The binder covers a patch of a bacterial Nudix hydrolase domain-containing protein where a helix, a short helical turn and a strand lie close together. This surface offers nonpolar side chains, accessible backbone groups and several charged residues. The binder is a helical minibinder of 64 residues.

Target sequence: MSNKKVAGTIMLNLNDGSKKFLVHPVGESMAFVTTKVSEEMTGLASMLQVFKEEIQLDVTSINLVELTNAHTDAENMPLFVFEMNEDHMIPTVDDRYVWERPSELKNLLASYDIQGVPMF

Starting binder sequence: SSRRDRRLGIYMAQIEATAEEPGPSDEELEDLADNILAAIRRDGDPELERRFRARFRRFMRARQ

Predicted complex (target, then binder):
Amino acid sequence: MSNKKVAGTIMLNLNDGSKKFLVHPVGESMAFVTTKVSEEMTGLASMLQVFKEEIQLDVTSINLVELTNAHTDAENMPLFVFEMNEDHMIPTVDDRYVWERPSELKNLLASYDIQGVPMF
Amino acid sequence: SSRRDRRLGIYMAQIEATAEEPGPSDEELEDLADNILAAIRRDGDPELERRFRARFRRFMRARQ
């Protein structure tokens, strides 16, 4: 079995020009969405499957805008950043995932060392 | 430019990854391509638009 993991987030462009990011609350902190890479798929395809099946997003309404790396104490994993416009948002049915304002991301960004992505 | 080449590569990586899912329809891939084209048009990059259309059409023909 592969032990590889990948990370992902979605930058939601709101109609008022502000942004939110899809995150996974963990206790008092936040994390990017993560998944193990299936042996039958790439890491990118594995992340899209999480968006489609666990979060129930229309994956044809998001587009990948950045492909980089996120480092933690435990591992180094690819980070996929997507974007989506508010008009394609559906209410989440799963409280494991929330849309969070950039001002609330300081603790998340402190837990990752992210290479060369100025959009945060 | 190298920036345009990177953007084209990122878009095609998403197309290819979407096509890996069990049972994707050609309609789903066309819908994704339309979303990507809309984003390119918002950025005002007609050369990238032309190159993406050509690469996507070649990809779809190869799936046949």

All structures and binding outcomes here come from computation, not from measurement.

At the start, the binder's first helix sets Arg6, Ile10 and Gln14 along the target strand, and Ala17, Glu20 and Glu21 by the target helix. Its second helix brings Asp31, Leu32 and Asn35 against target Thr60 and Ser61, and pairs Arg42 with target Glu83. Each trial changes the parent, meaning the best design so far, and is judged against it.

Trial 1, D31R, gives a predicted gain and becomes the parent. Both aspartate and arginine at this second-helix position rest against target Thr60, so the contacts do not explain the difference. Reversing the charge may help because the acidic target Asp58 is nearby.

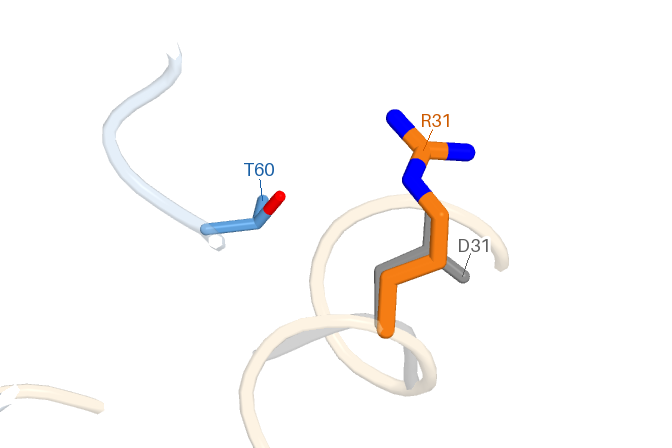
D31R beside target Thr60, with the old side chain in gray, the new one in orange and target residues in blue. In every panel, a dashed line is a polar contact in that particular model; a bond that most other predictions lack is treated as absent in the text.

Trial 2, I10S, brings a predicted loss. Serine still touches target Leu64 from the first helix, as isoleucine does, but binder Arg6 loses its salt bridge to target Glu66. A small polar side chain probably covers the leucine less well. Ile10 stays in the parent.

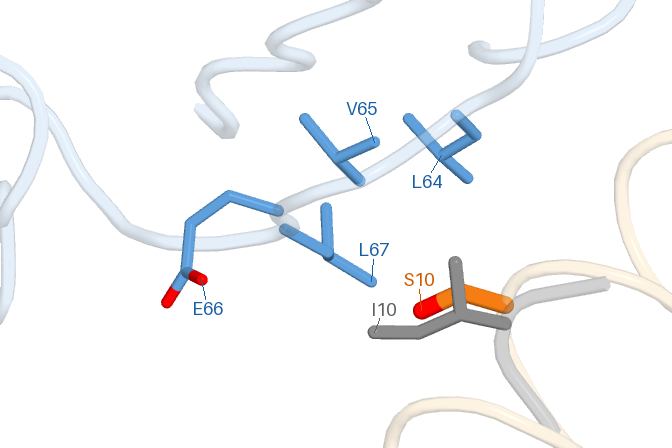
I10S with target Leu64, Val65, Glu66 and Leu67.

In trial 3, A17L causes a large predicted loss. Ala17 of the first helix sits against target Leu44 and Ala45, and with leucine in its place the binder cannot be positioned reliably. Although the surroundings are nonpolar, there seems to be room for little more than a methyl group.

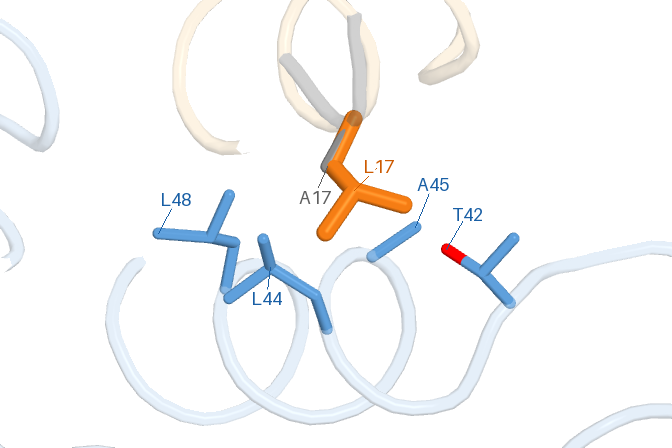
A17L laid onto the parent's pose, with target Thr42, Leu44, Ala45 and Leu48.

Trial 4, P22L, produces a large predicted gain. Pro22, in the loop after the binder's first helix, has no lasting contact with the target. Leucine reaches target Ala45 and Leu48, and its backbone forms a hydrogen bond with target Lys52. Binder Glu21 gives up its salt bridge to that lysine and lies against target Met41 and Ala45 instead. Covering nonpolar surface, perhaps helped by a backbone freed from the proline ring, appears to outweigh the lost charge pair. Leu22 is carried forward.

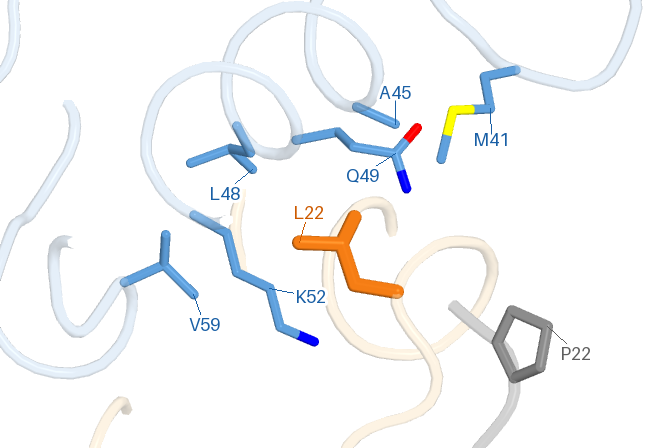
P22L, with the old binder laid onto the new pose, near target Met41, Ala45, Leu48 and Lys52.

Trial 5 makes the change L32N, for a large predicted loss. Asparagine keeps leucine's contact between the second helix and target Thr60, while binder Asn35 leaves target Ser61 and bonds to the Thr60 backbone. A polar amide may be a poor substitute where leucine supplies nonpolar packing.

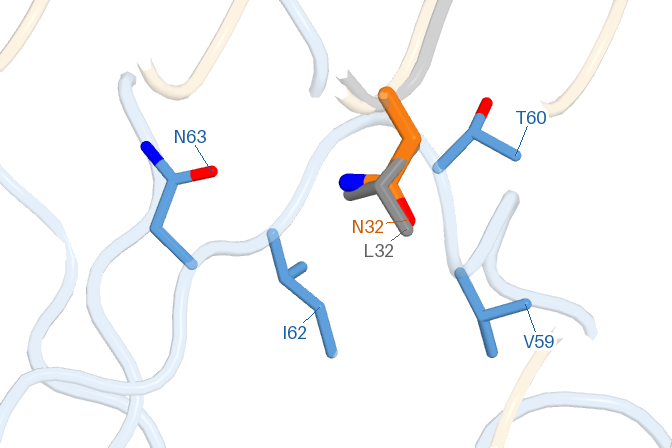
L32N with target Val59, Thr60, Ile62 and Asn63.

Trial 6, L32Q, also ends in a large predicted loss. Contact with target Thr60 persists, and binder Asn35 again trades target Ser61 for the Thr60 backbone. Glutamine is one carbon longer than asparagine, so extra reach does not seem to make an amide acceptable here.

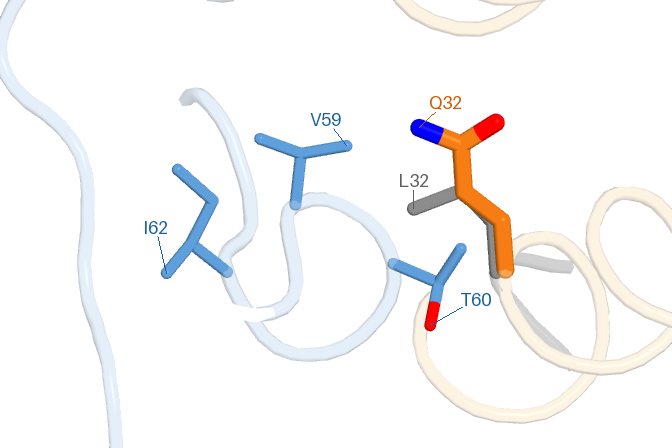
L32Q near target Val59, Thr60 and Ile62.

With L32V in trial 7, the predicted loss is again large. Valine also meets target Thr60, and binder Asn35 makes the same switch, adding a hydrogen bond from its backbone to target Asn63. Being nonpolar is apparently not enough: valine is shorter than leucine and, because it branches next to the backbone, less suited to a helix. The parent keeps Leu32.

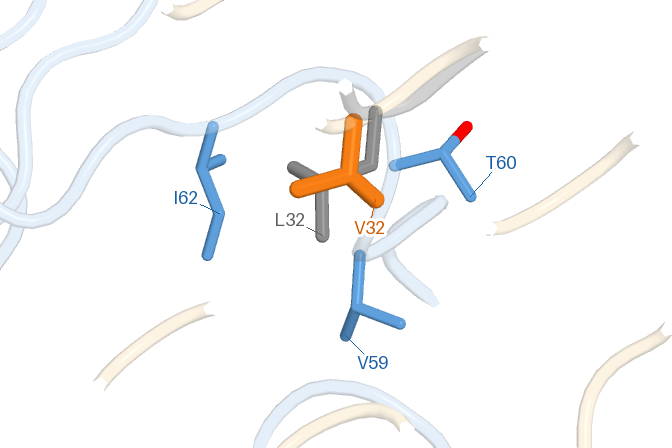
L32V near target Val59, Thr60 and Ile62.

Trial 8, Q14I, leads to a large predicted loss. From the middle of the first helix, Gln14 forms hydrogen bonds with the backbone of target Ile62 and Leu64 and lies against Asn63 and Leu64. The isoleucine variant has no dependable placement on the target. Its side chain cannot make those bonds, which suggests that they help fix the helix against the strand.

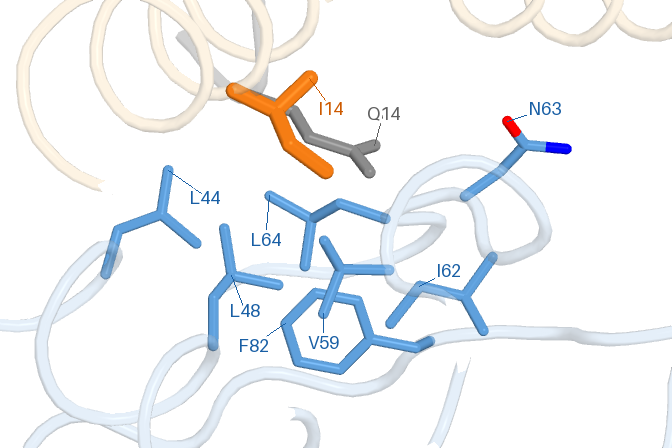
Q14I among target Leu44, Leu48, Ile62, Asn63, Leu64 and Phe82.

Trial 9, R31D, restores the starting residue at a predicted loss. Arg31 only grazes target Thr60 in this parent, and aspartate makes fuller contact yet fares worse. This agrees with trial 1 and points to charge, more than packing, as the likely difference between the two.

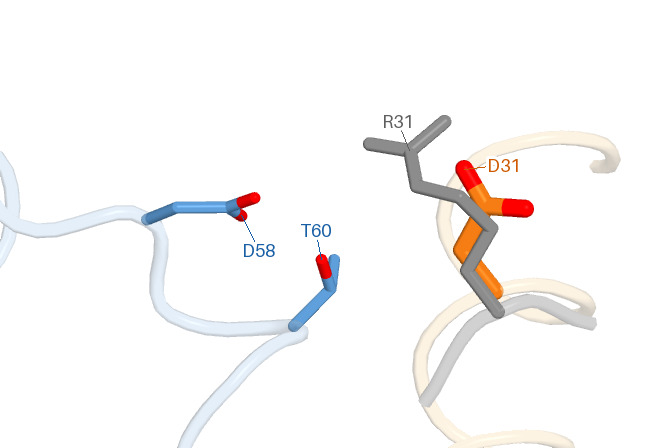
R31D with target Asp58 and Thr60.

Trial 10, Q14M, is a large predicted loss. Methionine touches target Leu48, Ile62, Asn63, Leu64 and Phe82, but lacks glutamine's hydrogen bonds to the backbone. Elsewhere, binder Leu22, Glu28 and Ile36 pick up target Val59, Thr60 and Asn63 respectively, and binder Asn35 loses target Ser61. Taken with Q14I, this implies that broader packing cannot pay for leaving the target's backbone groups without their partner.

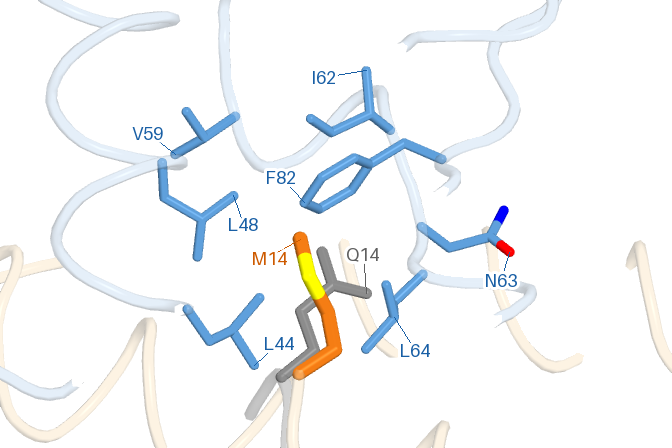
Q14M among target Leu48, Ile62, Asn63, Leu64 and Phe82.

In trial 11, R31H results in a large predicted loss. Histidine rests on target Thr60 more fully than arginine does, and binder Asn35 comes off target Ser61. Histidine is mostly uncharged, which fits a preference for positive charge here. Charge alone does not explain why it costs more than aspartate, and its rigid ring may also disturb the fit.

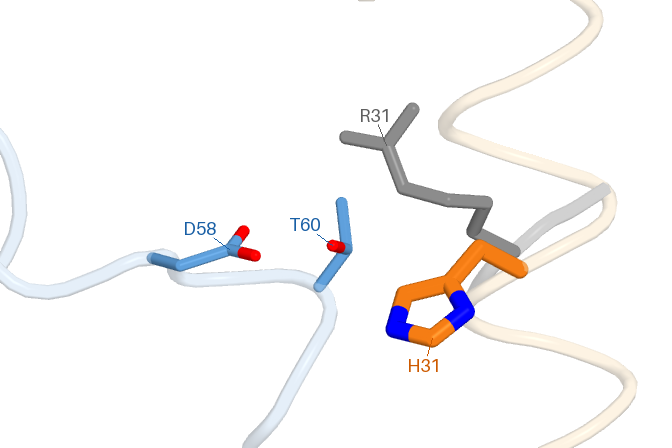
R31H with target Asp58 and Thr60.

Trial 12, N35Q, carries a large predicted loss. Asn35 of the second helix simply lies against target Ser61. Glutamine keeps that contact, bonds to the backbone of target Thr60, Ser61 and Ile62, and both touches and bonds to target Asn63. These added contacts do not account for the outcome, though holding a longer polar side chain in place may cost more than its bonds return.

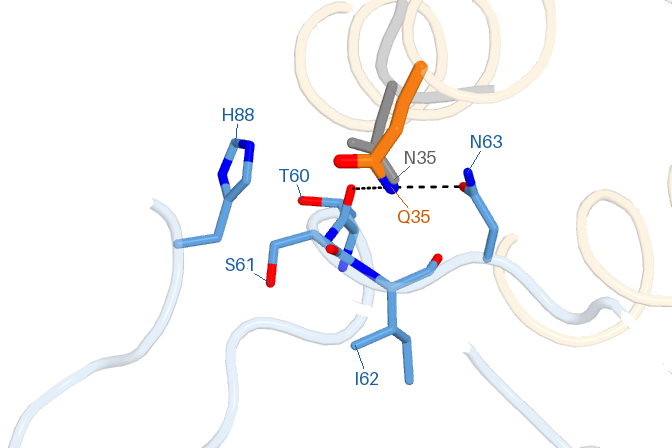
N35Q with target Thr60, Ser61, Ile62, Asn63 and His88.

Trial 13, I10L, yields a predicted gain. Where isoleucine meets only target Leu64, leucine extends along the strand over Leu64, Val65 and Glu66. The two side chains are the same size, so the benefit probably comes from shape, and possibly from leucine's greater ease in a helix. Leu10 joins Leu22 and Arg31 in the parent.

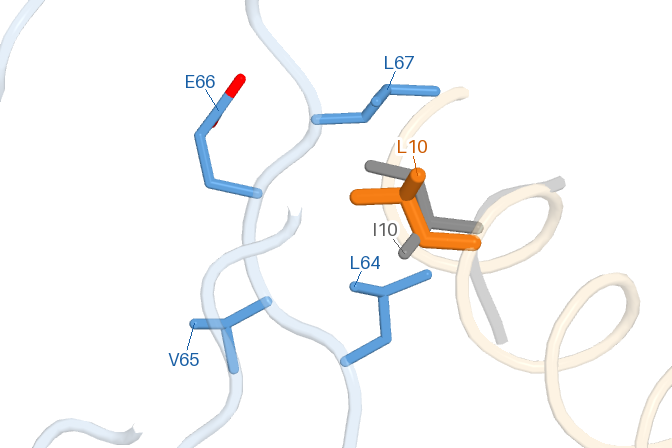
I10L along target Leu64, Val65, Glu66 and Leu67.

For A39E, trial 14 shows a large predicted loss. Ala39 of the second helix just brushes target Asn63. Glutamate lies against that residue and hydrogen-bonds to it, and binder Asn35 gains a bond to it too. However, the new carboxylate sits close to target Glu83, and repulsion between the two acids plausibly contributes to the loss.

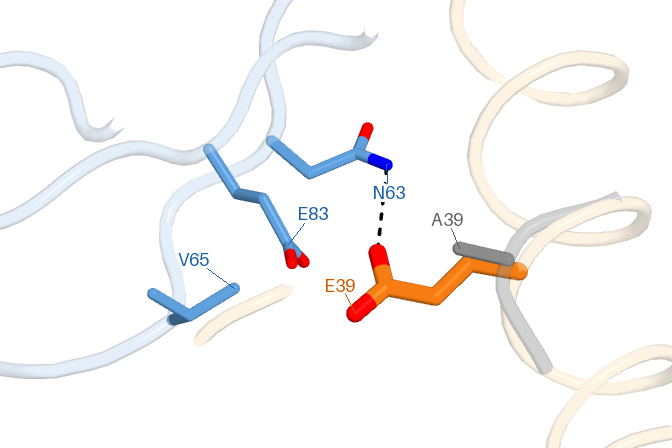
A39E with target Asn63, Val65 and Glu83.

Trial 15, A54E, leaves predicted binding about level. The position is in the binder's third helix, where neither alanine nor glutamate keeps any contact with the target, so little effect is expected. The parent retains Ala54.

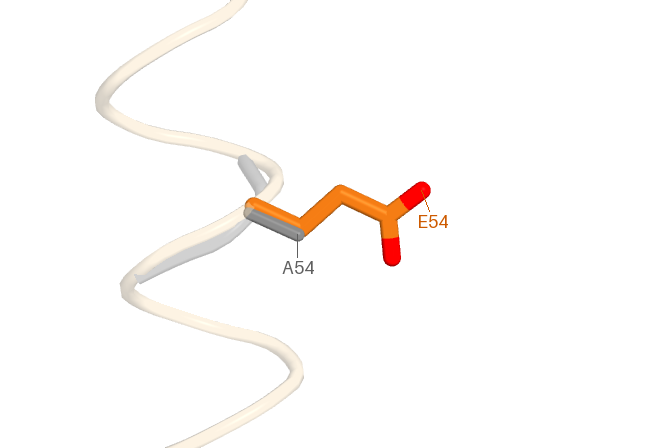
A54E, with no target residue close enough to be drawn.

Trial 16, R6Q, is roughly neutral in the prediction. Arg6, early in the first helix, forms a salt bridge with target Glu66 and a hydrogen bond to the backbone of target Leu67, whereas glutamine hardly reaches Glu66. Binder Arg3 takes over the salt bridge, which may be why so little is lost. The change is not carried forward.

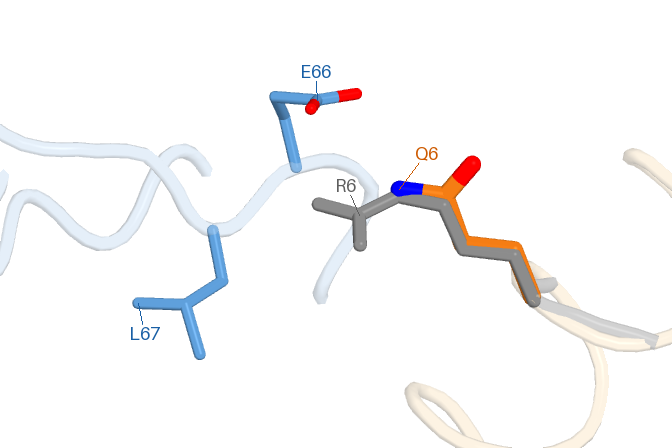
R6Q beside target Glu66 and Leu67.

Trial 17 introduces E28Y and incurs a large predicted loss. Glu28 of the second helix makes only glancing contact with target Thr60, while tyrosine covers target Val59 and Thr60. Binder Asn35 gains contact with Thr60 and a bond to its backbone, but the backbone of binder Leu22 loses its bond to target Lys52. The bulky ring may shift the neighboring loop out of its preferred position.

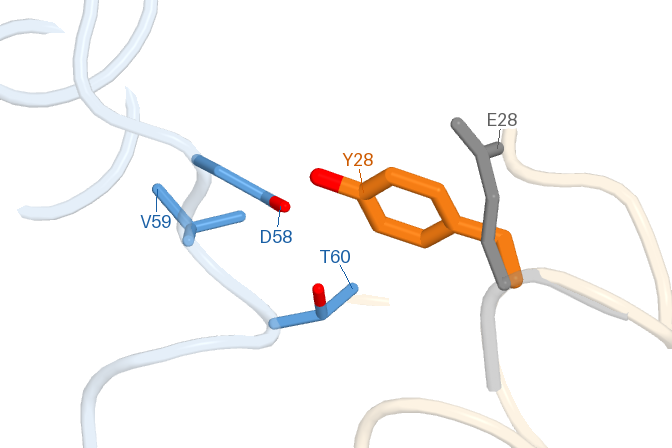
E28Y with target Asp58, Val59 and Thr60.

Trial 18, L32F, comes out as a large predicted loss. Like leucine, phenylalanine touches target Thr60. Binder Gln14 gains contact with target Phe82, and binder Asn35 once more moves from target Ser61 to the Thr60 backbone. Polar, smaller and larger replacements all produce this shift, suggesting that leucine's particular shape sets how the second helix sits.

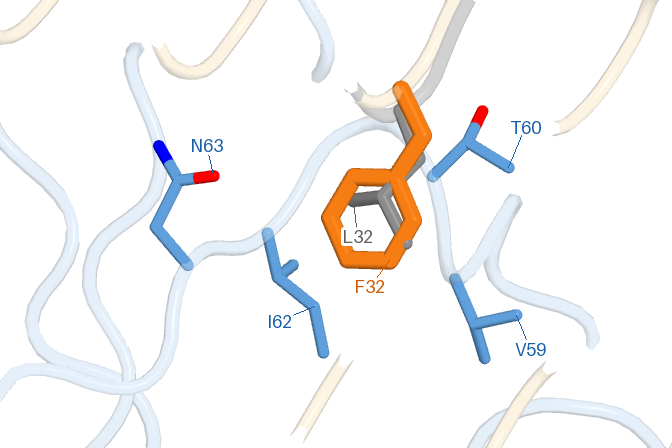
L32F with target Val59, Thr60, Ile62 and Asn63.

Trial 19, A39L, gives a predicted loss. Leucine presses on target Asn63, which alanine scarcely reaches. Binder Arg31 gains a hydrogen bond to target Thr60 and binder Arg42 a salt bridge to target Glu83, but binder Asn35 exchanges target Ser61 for the Thr60 backbone. Both larger residues at position 39 lose, so space is probably limited, with glutamate's charge as an added penalty.

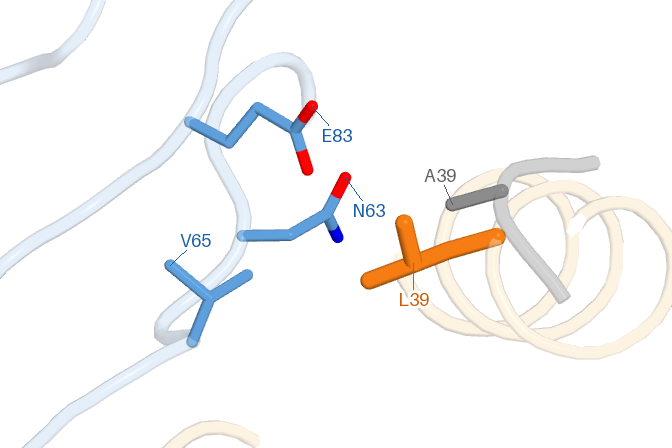
A39L with target Asn63, Val65 and Glu83.

The best design overall is the parent from trial 13, I10L/P22L/D31R. It shows a large predicted gain over the start, and its interface is modelled with confidence.

Final binder sequence: SSRRDRRLGLYMAQIEATAEELGPSDEELERLADNILAAIRRDGDPELERRFRARFRRFMRARQ

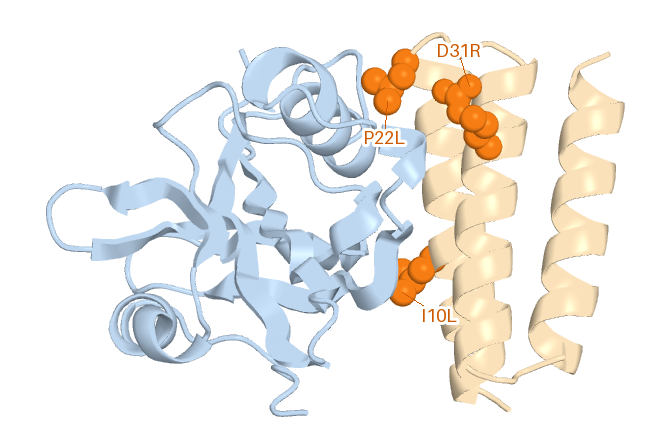
The whole final complex, with the target in pale blue, the binder in pale orange and the side chains that differ from the start as orange spheres.

Along the target strand, the predictions favor glutamine at binder position 14, bonding to the backbone of target Ile62 and Leu64, and leucine at position 10, covering target Leu64 to Glu66. Against the target helix they favor a small residue, alanine, at position 17 and a leucine at loop position 22 that reaches target Leu48 while its backbone bonds to target Lys52. Target Glu66 can apparently be served by an arginine at either binder position 6 or 3. Around target Thr60, Ser61 and Asn63, the preferred binder residues are a positively charged Arg31, a nonpolar Leu32, a short polar Asn35 and a small Ala39.

The predictions argue against nonpolar replacements at binder position 14, a small polar residue at 10, added bulk at 17, 28, 35 or 39, departures from leucine at 32, and acids at 31 or 39, near target Asp58 and Glu83. Several variants add contacts and still lose, often as binder Asn35 leaves target Ser61, so this surface appears to reward new packing only where it leaves both binder helices well seated.